Interviewer: The starting design is a nanobody against a bacterial cold shock domain-containing protein.

Nanobody: QLQLVESGGGLVQPGGSLRLSCAASGFTFDDYFDAWVRQPHGKGLEYIATIDNDGSFTWYSDSVKGRFTISRDNAKNTLYLQMNSLKPEDTAMYYCARLVLEEDGSLTIYKGQGTQVTVSS

Target: MAKGKVKWFNDKKGFGFITPDDNSGDVFVHYSVIDKQGFKTLKEDMEVEFEATQTDKGLKATKVVPPAKPAAEEKEKSEKK

The predicted pose of the binder on its target:
């Protein structure tokens, strides 16, 4: 897995970009590849691990793993509404 | 078919301002982002600002943050870039782009022909 930092991510559209630590070029991220329970989202500047593939339209993530910590996102209430 | 046409470029002195426009015509998409992308001569493309289709989300690169403002007018189907405090390093060809998420999760990028911005005394 490679390491990178989230450039931006839009919750409404469900996509964004990661800048890899090796500066190999921005990587497109669709929410469906985010390996996270609950609402699949990323925050700007979040450090992530990811797998990506080269496509005709650029680099696309096939899996994105957000940091395990802090695991302080408790399920005390649904954030949907 | 979607067409994007940029305008408003030109020669301006350092510290000056320009307002770029991008008229979109053709297909109507429900879900997309618009972006301004620039290419300095002999260099690669740099995404500098993005906005979603209803204006609720914006993003700026550090190189332009605080100086440039992206906006859109949905009634006119037009994207704008207000550029203030221009610097010689802002000299580039400026393109508008529309980023459309396809059903298979891929991204299709539509890009205009560009408008030249030159910041020089």
């Amino acid at each position: 897995m490679a390491k990178g930092k989230v450039k931006w991510f839009n919750d409404k559209k469900g996509f964004g970009f990661i800048t890899p630590d090796d500066n190999s070029g921005d990587v497109f991220v669709h929410y469906s590849v985010i390996d996270k329970q609950g609402f699949k989202t990323l925050k700007e500047d979040m450090e992530v691990e990811f797998e990506a593939t080269q496509t005709d339209k650029g680099l696309k993530a096939t899996k994105v793993v957000p940091p395990a910590k802090p695991a302080a996102e408790e399920k005390e209430k649904s954030e949907k509404k | 078919q979607l067409q994007l046409v940029e305008s408003g470029g030109g020669l301006v002195q350092p510290g000056g301002s320009l307002r770029l426009s991008c008229a979109a015509s053709g297909f109507t998409f429900d879900d997309y982002f618009d972006a301004w992308v620039r290419q300095p001569h002999g260099k690669g493309l740099e995404y500098i600002a993005t906005i979603d289709n209803d204006g609720s989300f914006t993003w700026y690169s550090d190189s332009v943050k605080g100086r440039f403002t992206i906006s859109r007018d949905n009634a006119k189907n037009t994207l704008y870039l207000q550029m203030n405090s221009l610097k010689p390093e802002d000299t580039a060809m400026y393109y508008c782009a529309r980023l459309v998420l396809e059903e298979d999760g891929s991204l299709t990028i539509y890009k205009g022909q560009g408008t030249q911005v030159t910041v020089s005394s």

How does it sit?

Designer: The prediction cannot place it reliably. Every structure here is predicted, and every verdict on binding is computed from those structures, not measured. Numbering is sequential along each chain, without an antibody scheme.

Interviewer: Each candidate faces the best design so far, the reference. What does mutating the nanobody's phenylalanine 33 to leucine do?

Designer: Phenylalanine has no dependable contacts to compare. Computed binding goes up, making this the reference. The nanobody now settles with Leu33 against target Trp8 and Phe15, where a smaller hydrophobic side chain may fit better.

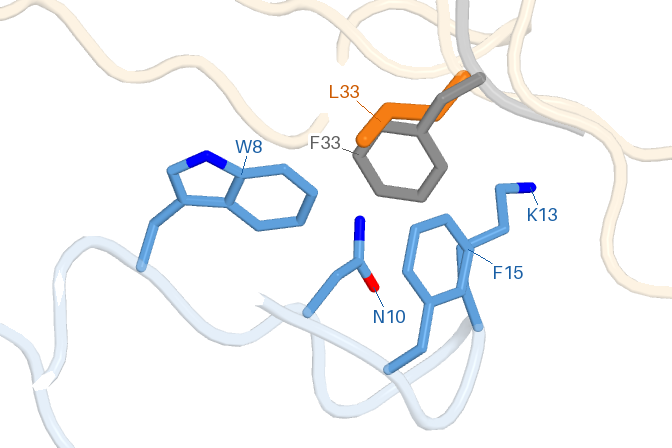
Phenylalanine 33 to leucine, old side chain gray and new orange, with target Trp8, Asn10, Lys13 and Phe15 in blue. Each close-up shows one of several predicted models, with close polar atoms joined by dashes; a bond that most other predictions lack is treated as absent in the text.

Interviewer: And leucine 107 to valine?

Designer: Leucine lies against target Phe15, Phe17 and Phe28. The mutation is a predicted gain and is kept. Valine retains Phe15 and Phe28, and the pose shifts: nanobody Leu45 and Tyr47 gain backbone hydrogen bonds with target Asp26 and Lys7, while losses include nanobody Trp59's bond to target Glu44. The shorter side chain may permit better seating.

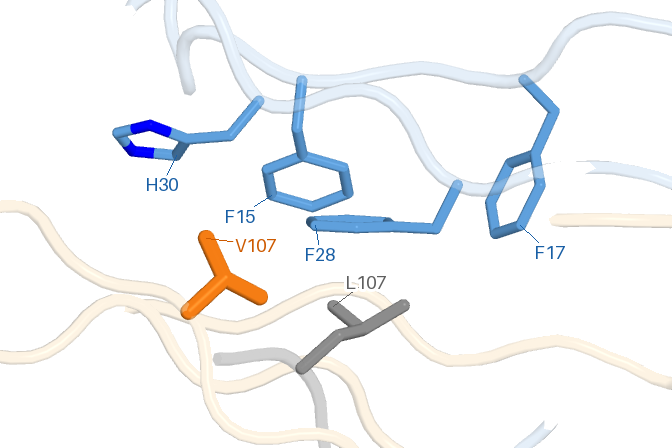
Leucine 107 to valine, with target Phe15, Phe17, Phe28 and His30.

Interviewer: What about threonine 50 to asparagine with tryptophan 59 to leucine?

Designer: Both original residues touch target Trp8, and the tryptophan also meets Lys7. Predicted affinity is far lower, with no reliable placement. Packing around Trp8 probably suffers, but neither mutation can be blamed alone.

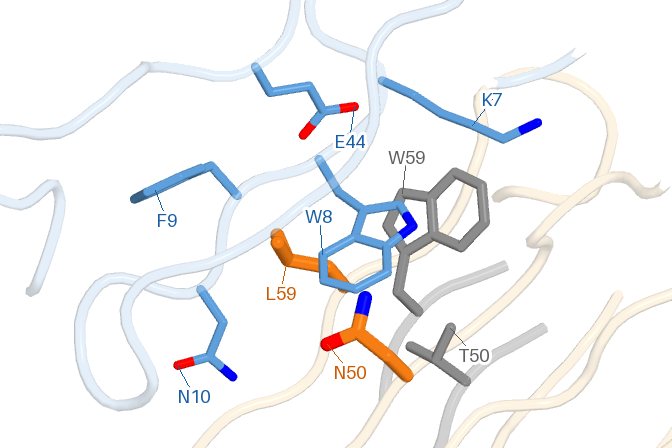
Threonine 50 to asparagine and tryptophan 59 to leucine, with target Lys7 and Trp8.

Interviewer: Aspartate 52 to serine, together with leucine 99 to valine?

Designer: The aspartate grazes target Lys13, while the leucine rests on Phe15, Phe17 and Phe28. The pair underperforms badly in silico, and the pose becomes uncertain. Valine may fall short of those rings, though its effect isn't isolated.

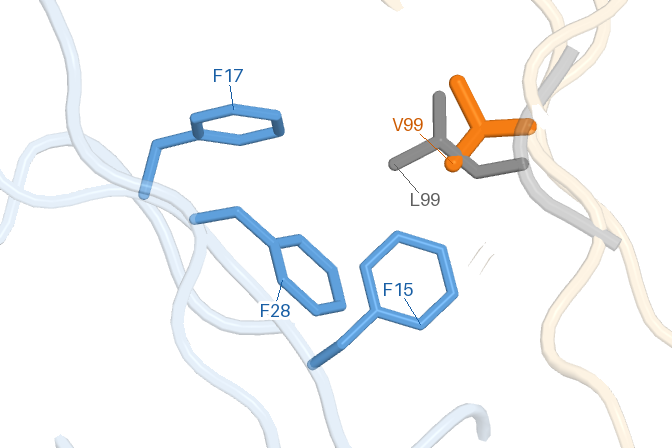
Leucine 99 to valine, with target Phe15, Phe17 and Phe28.

Interviewer: How does aspartate 31 to leucine fare?

Designer: Aspartate forms a salt bridge with target Lys13. Replacing it brings a large predicted loss and leaves no convincing pose. Leucine cannot pair with a charge, which suggests the bridge helps position the nanobody.

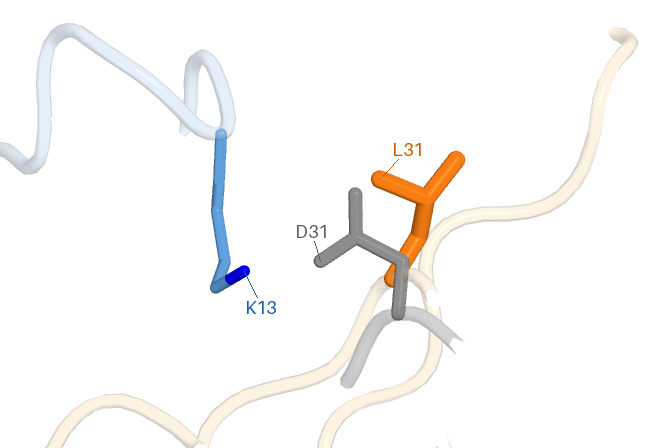
Aspartate 31 to leucine, with target Lys13.

Interviewer: Valine 107 to histidine?

Designer: Valine sits on target Phe15 and Phe28. Computed binding goes down sharply, and the nanobody has no settled position. Histidine is plausibly too large and polar for that spot.

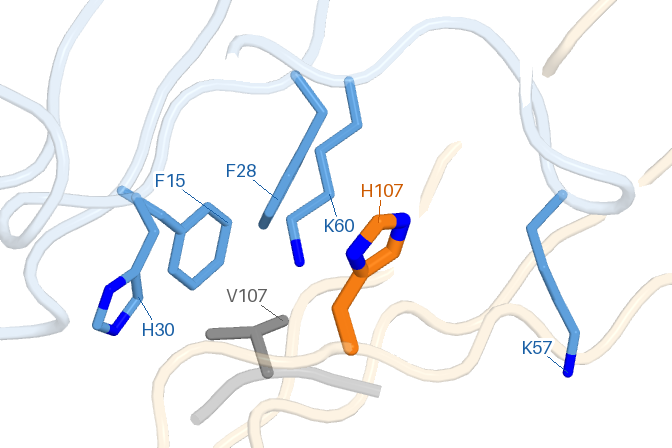
Valine 107 to histidine, with target Phe15, Phe28 and His30.

Interviewer: What follows from leucine 101 to glutamate?

Designer: Leucine only brushes target Lys13. The mutation is predicted to be very harmful, leaving the pose unresolved. That faint contact doesn't explain it, especially as glutamate could in principle pair with lysine.

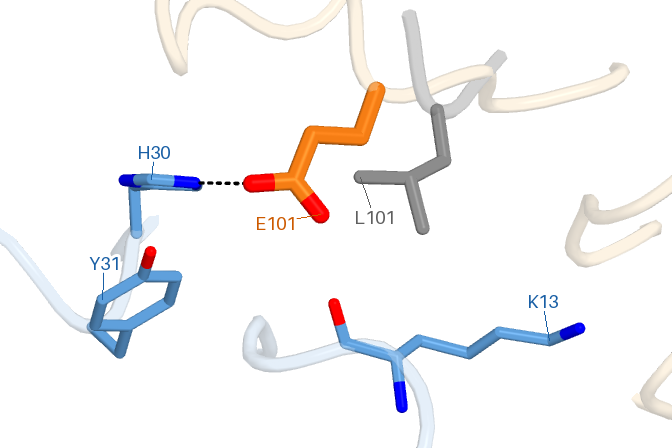
Leucine 101 to glutamate, with target Lys13, His30 and Tyr31.

Interviewer: And tryptophan 59 to phenylalanine?

Designer: Tryptophan leans on target Lys7 and Trp8. Predicted affinity is much higher, and this becomes the reference. Phenylalanine keeps the same partners, so contacts alone don't explain the gain; the smaller ring may fit more comfortably.

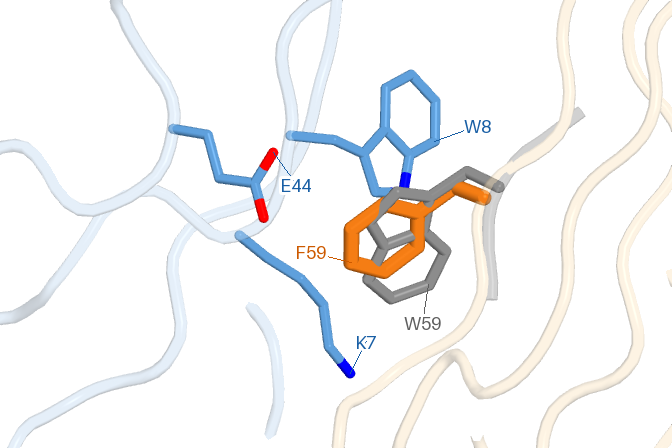
Tryptophan 59 to phenylalanine, with target Lys7, Trp8 and Glu44.

Interviewer: What about leucine 33 to phenylalanine, restoring the starting residue?

Designer: Leucine now contacts target Trp8, Lys13 and Phe15. The reversal underperforms in silico. Phenylalanine keeps those partners and adds Asn10, so shape seems to matter more than touching extra residues.

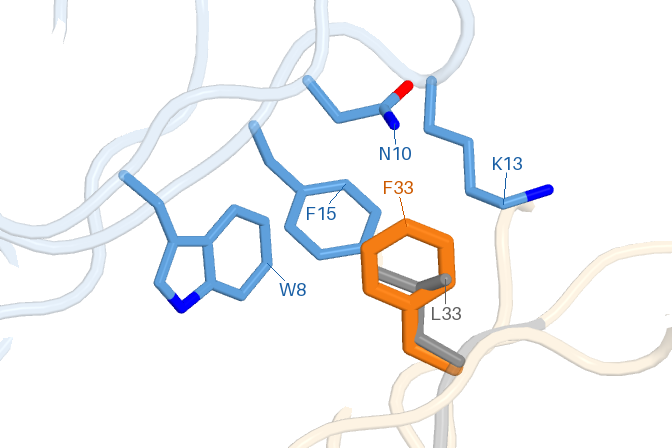
Leucine 33 to phenylalanine, with target Trp8, Asn10, Lys13 and Phe15.

Interviewer: Valine 107 to phenylalanine?

Designer: Valine's partners are still target Phe15 and Phe28. This is a large predicted loss. The ring also reaches target His30, but nanobody Leu101 loses contact with target Lys13, suggesting that the bulk disturbs neighbouring packing.

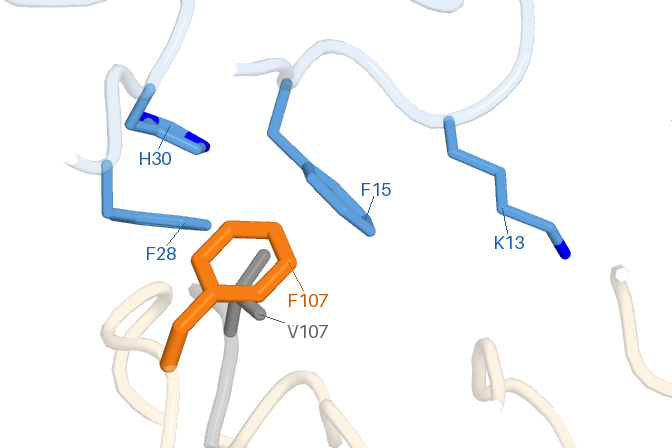
Valine 107 to phenylalanine, with target Lys13, Phe15, Phe28 and His30.

Interviewer: And valine 107 to aspartate?

Designer: Compared with valine on those same rings, computed binding goes down steeply. Aspartate keeps target Phe28 and forms a salt bridge with Lys60, but loses Phe15. The bridge probably cannot repay the cost of putting charge against an aromatic surface.

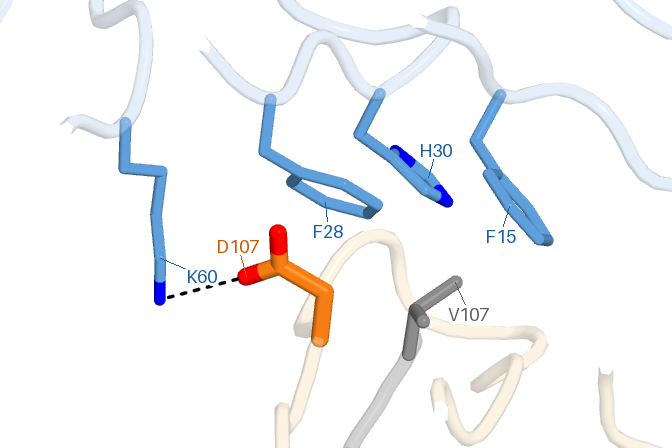
Valine 107 to aspartate, with target Phe15, Phe28 and Lys60.

Interviewer: How about leucine 99 to glutamate?

Designer: Leucine spans target Phe15, Phe17 and Phe28. Predicted affinity is far lower, and no trustworthy pose emerges. Burying a carboxylate among those rings would likely strip away its water without supplying a partner.

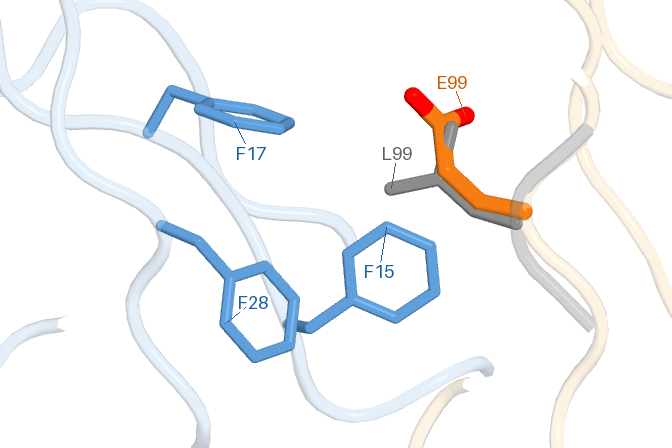
Leucine 99 to glutamate, with target Phe15, Phe17 and Phe28.

Interviewer: Phenylalanine 57 to methionine?

Designer: Phenylalanine rests against target Trp8. The candidate underperforms heavily in silico. Methionine merely skims target Asn10, and nanobody Leu101 comes off target Lys13. A flexible chain seems a poor substitute for ring-against-ring packing.

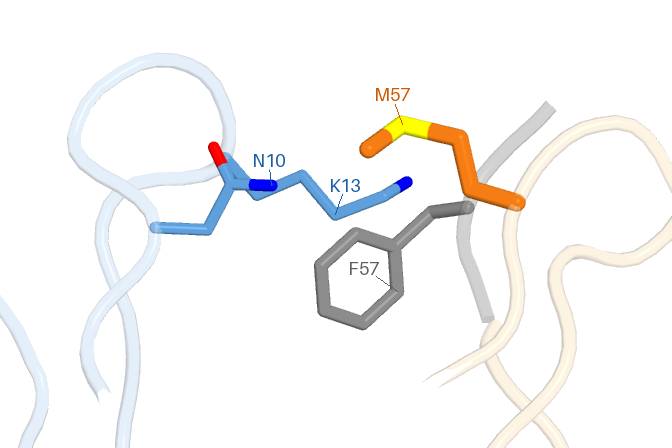
Phenylalanine 57 to methionine, the old binder overlaid on the new pose, with target Asn10 and Lys13.

Interviewer: What does leucine 33 to tyrosine do?

Designer: Leucine nestles among target Trp8, Lys13 and Phe15. Tyrosine is predicted to be strongly harmful, despite keeping those contacts and hydrogen bonding to Asn10. Its ring and hydroxyl may crowd the site.

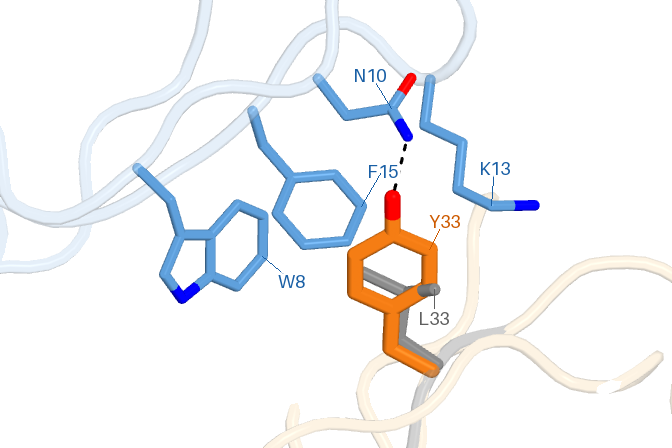
Leucine 33 to tyrosine, with target Trp8, Asn10, Lys13 and Phe15.

Interviewer: Leucine 101 to valine, plus glycine 105 to aspartate?

Designer: Leucine contacts target Lys13, and glycine makes a backbone hydrogen bond to His30. The pair outperforms the reference in silico, so both carry forward. Valine adds target Phe15, while aspartate keeps the backbone bond and both touches and hydrogen bonds to target Tyr31. Either or both could supply the gain.

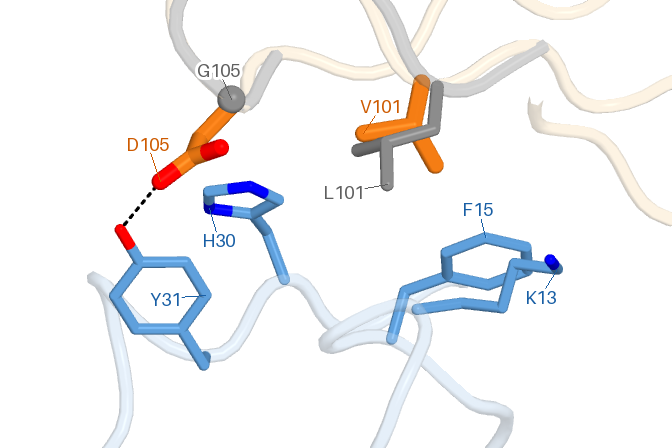
Leucine 101 to valine and glycine 105 to aspartate, with target Lys13, Phe15, His30 and Tyr31.

Interviewer: And isoleucine 109 to tryptophan?

Designer: Isoleucine lies against target Phe28 and Lys57, with a backbone hydrogen bond to the latter. Computed binding goes far down. Yet those contacts persist, tryptophan reaches target Lys60, and nanobody Asp52 gains salt bridges to target Lys12 and Lys13. The contacts don't explain the loss; strain from bulk is one possibility.

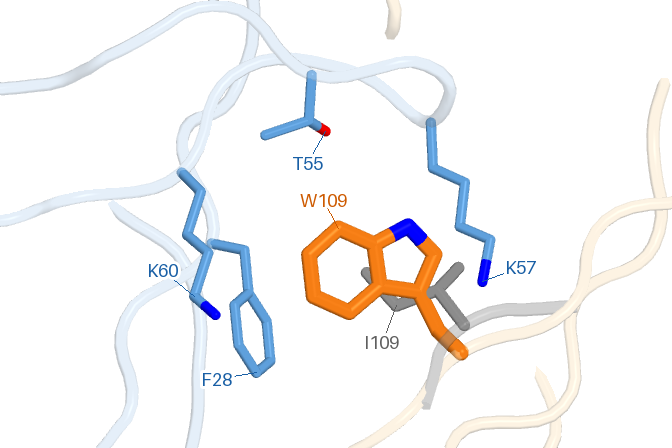
Isoleucine 109 to tryptophan, with target Phe28, Lys57 and Lys60.

Interviewer: Leucine 33 to asparagine?

Designer: Leucine again meets target Trp8, Lys13 and Phe15. The result is a predicted loss. Asparagine hydrogen bonds to Asn10 but gives up Trp8, whose hydrophobic contact is apparently worth more.

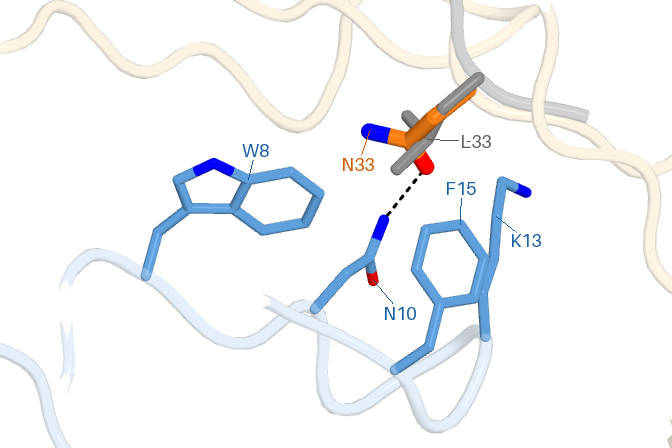
Leucine 33 to asparagine, with target Trp8, Asn10, Lys13 and Phe15.

Interviewer: What about aspartate 105 to arginine?

Designer: Aspartate bonds to target Tyr31 and, through the backbone, His30. The swap is predicted to be harmless but no improvement, so aspartate stays. Arginine keeps the His30 bond and Tyr31 packing, trading the Tyr31 hydrogen bond for one to target Lys12's backbone. The sign of the charge seems unimportant here.

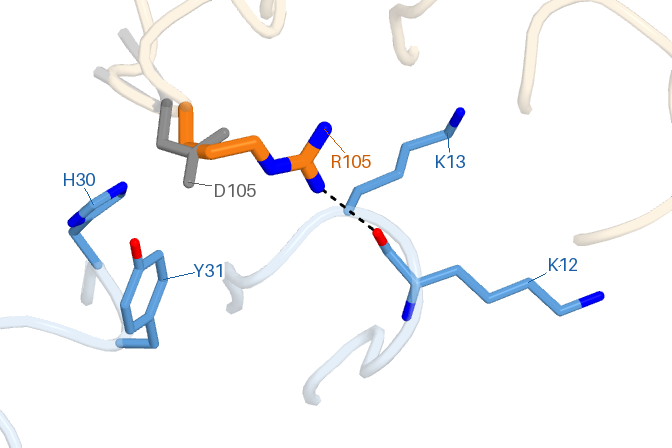
Aspartate 105 to arginine, with target Lys12, His30 and Tyr31.

Interviewer: Valine 107 to alanine?

Designer: Valine covers target Phe15 and Phe28. Predicted affinity is lower with alanine. It touches both rings but probably fills the space less completely.

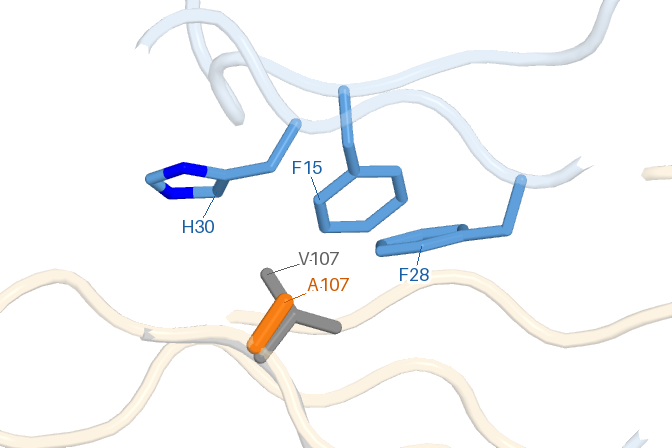
Valine 107 to alanine, with target Phe15, Phe28 and His30.

Interviewer: Which design comes out best overall?

Designer: The one carrying Leu33, Phe59, Val101, Asp105 and Val107. It far outperforms the start in silico, with a confidently predicted interface.

Its sequence: QLQLVESGGGLVQPGGSLRLSCAASGFTFDDYLDAWVRQPHGKGLEYIATIDNDGSFTFYSDSVKGRFTISRDNAKNTLYLQMNSLKPEDTAMYYCARLVVEEDDSVTIYKGQGTQVTVSS

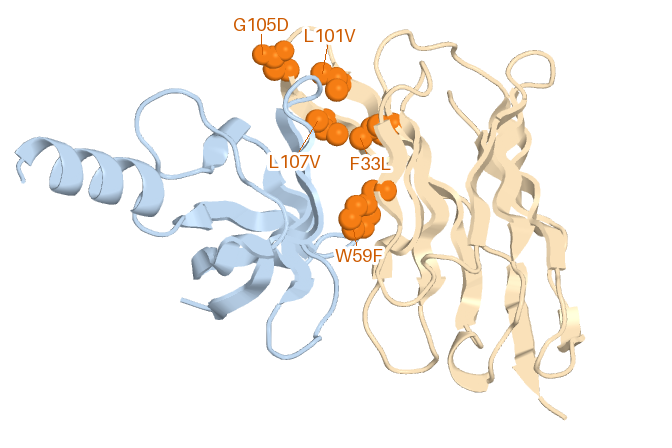
The final complex, target pale blue and nanobody pale orange, with side chains that differ from the start as orange spheres.

Interviewer: So what does this target want from a binder?

Designer: The predictions favor closely sized hydrophobic side chains on its aromatic face. Nanobody Leu99, Val107 and Ile109 together cover target Phe15, Phe17 and Phe28, with valine beating both larger and smaller alternatives at 107. Around target Trp8, they favor leucine at nanobody position 33 and phenylalanines at 57 and 59, alongside Thr50. Nanobody Val101 adds packing against target Lys13 and Phe15.

Among polar contacts, they favor keeping nanobody Asp31 paired with target Lys13. The modelled interface also holds backbone hydrogen bonds involving nanobody positions 45, 47, 105 and 109, and 105 accepts either aspartate or arginine beside target Tyr31.

They disfavor acidic residues at nanobody positions 99, 101 and 107, and rings at 33, 107 and 109. An extra hydrogen bond or salt bridge does not appear to make up for a poorer hydrophobic fit.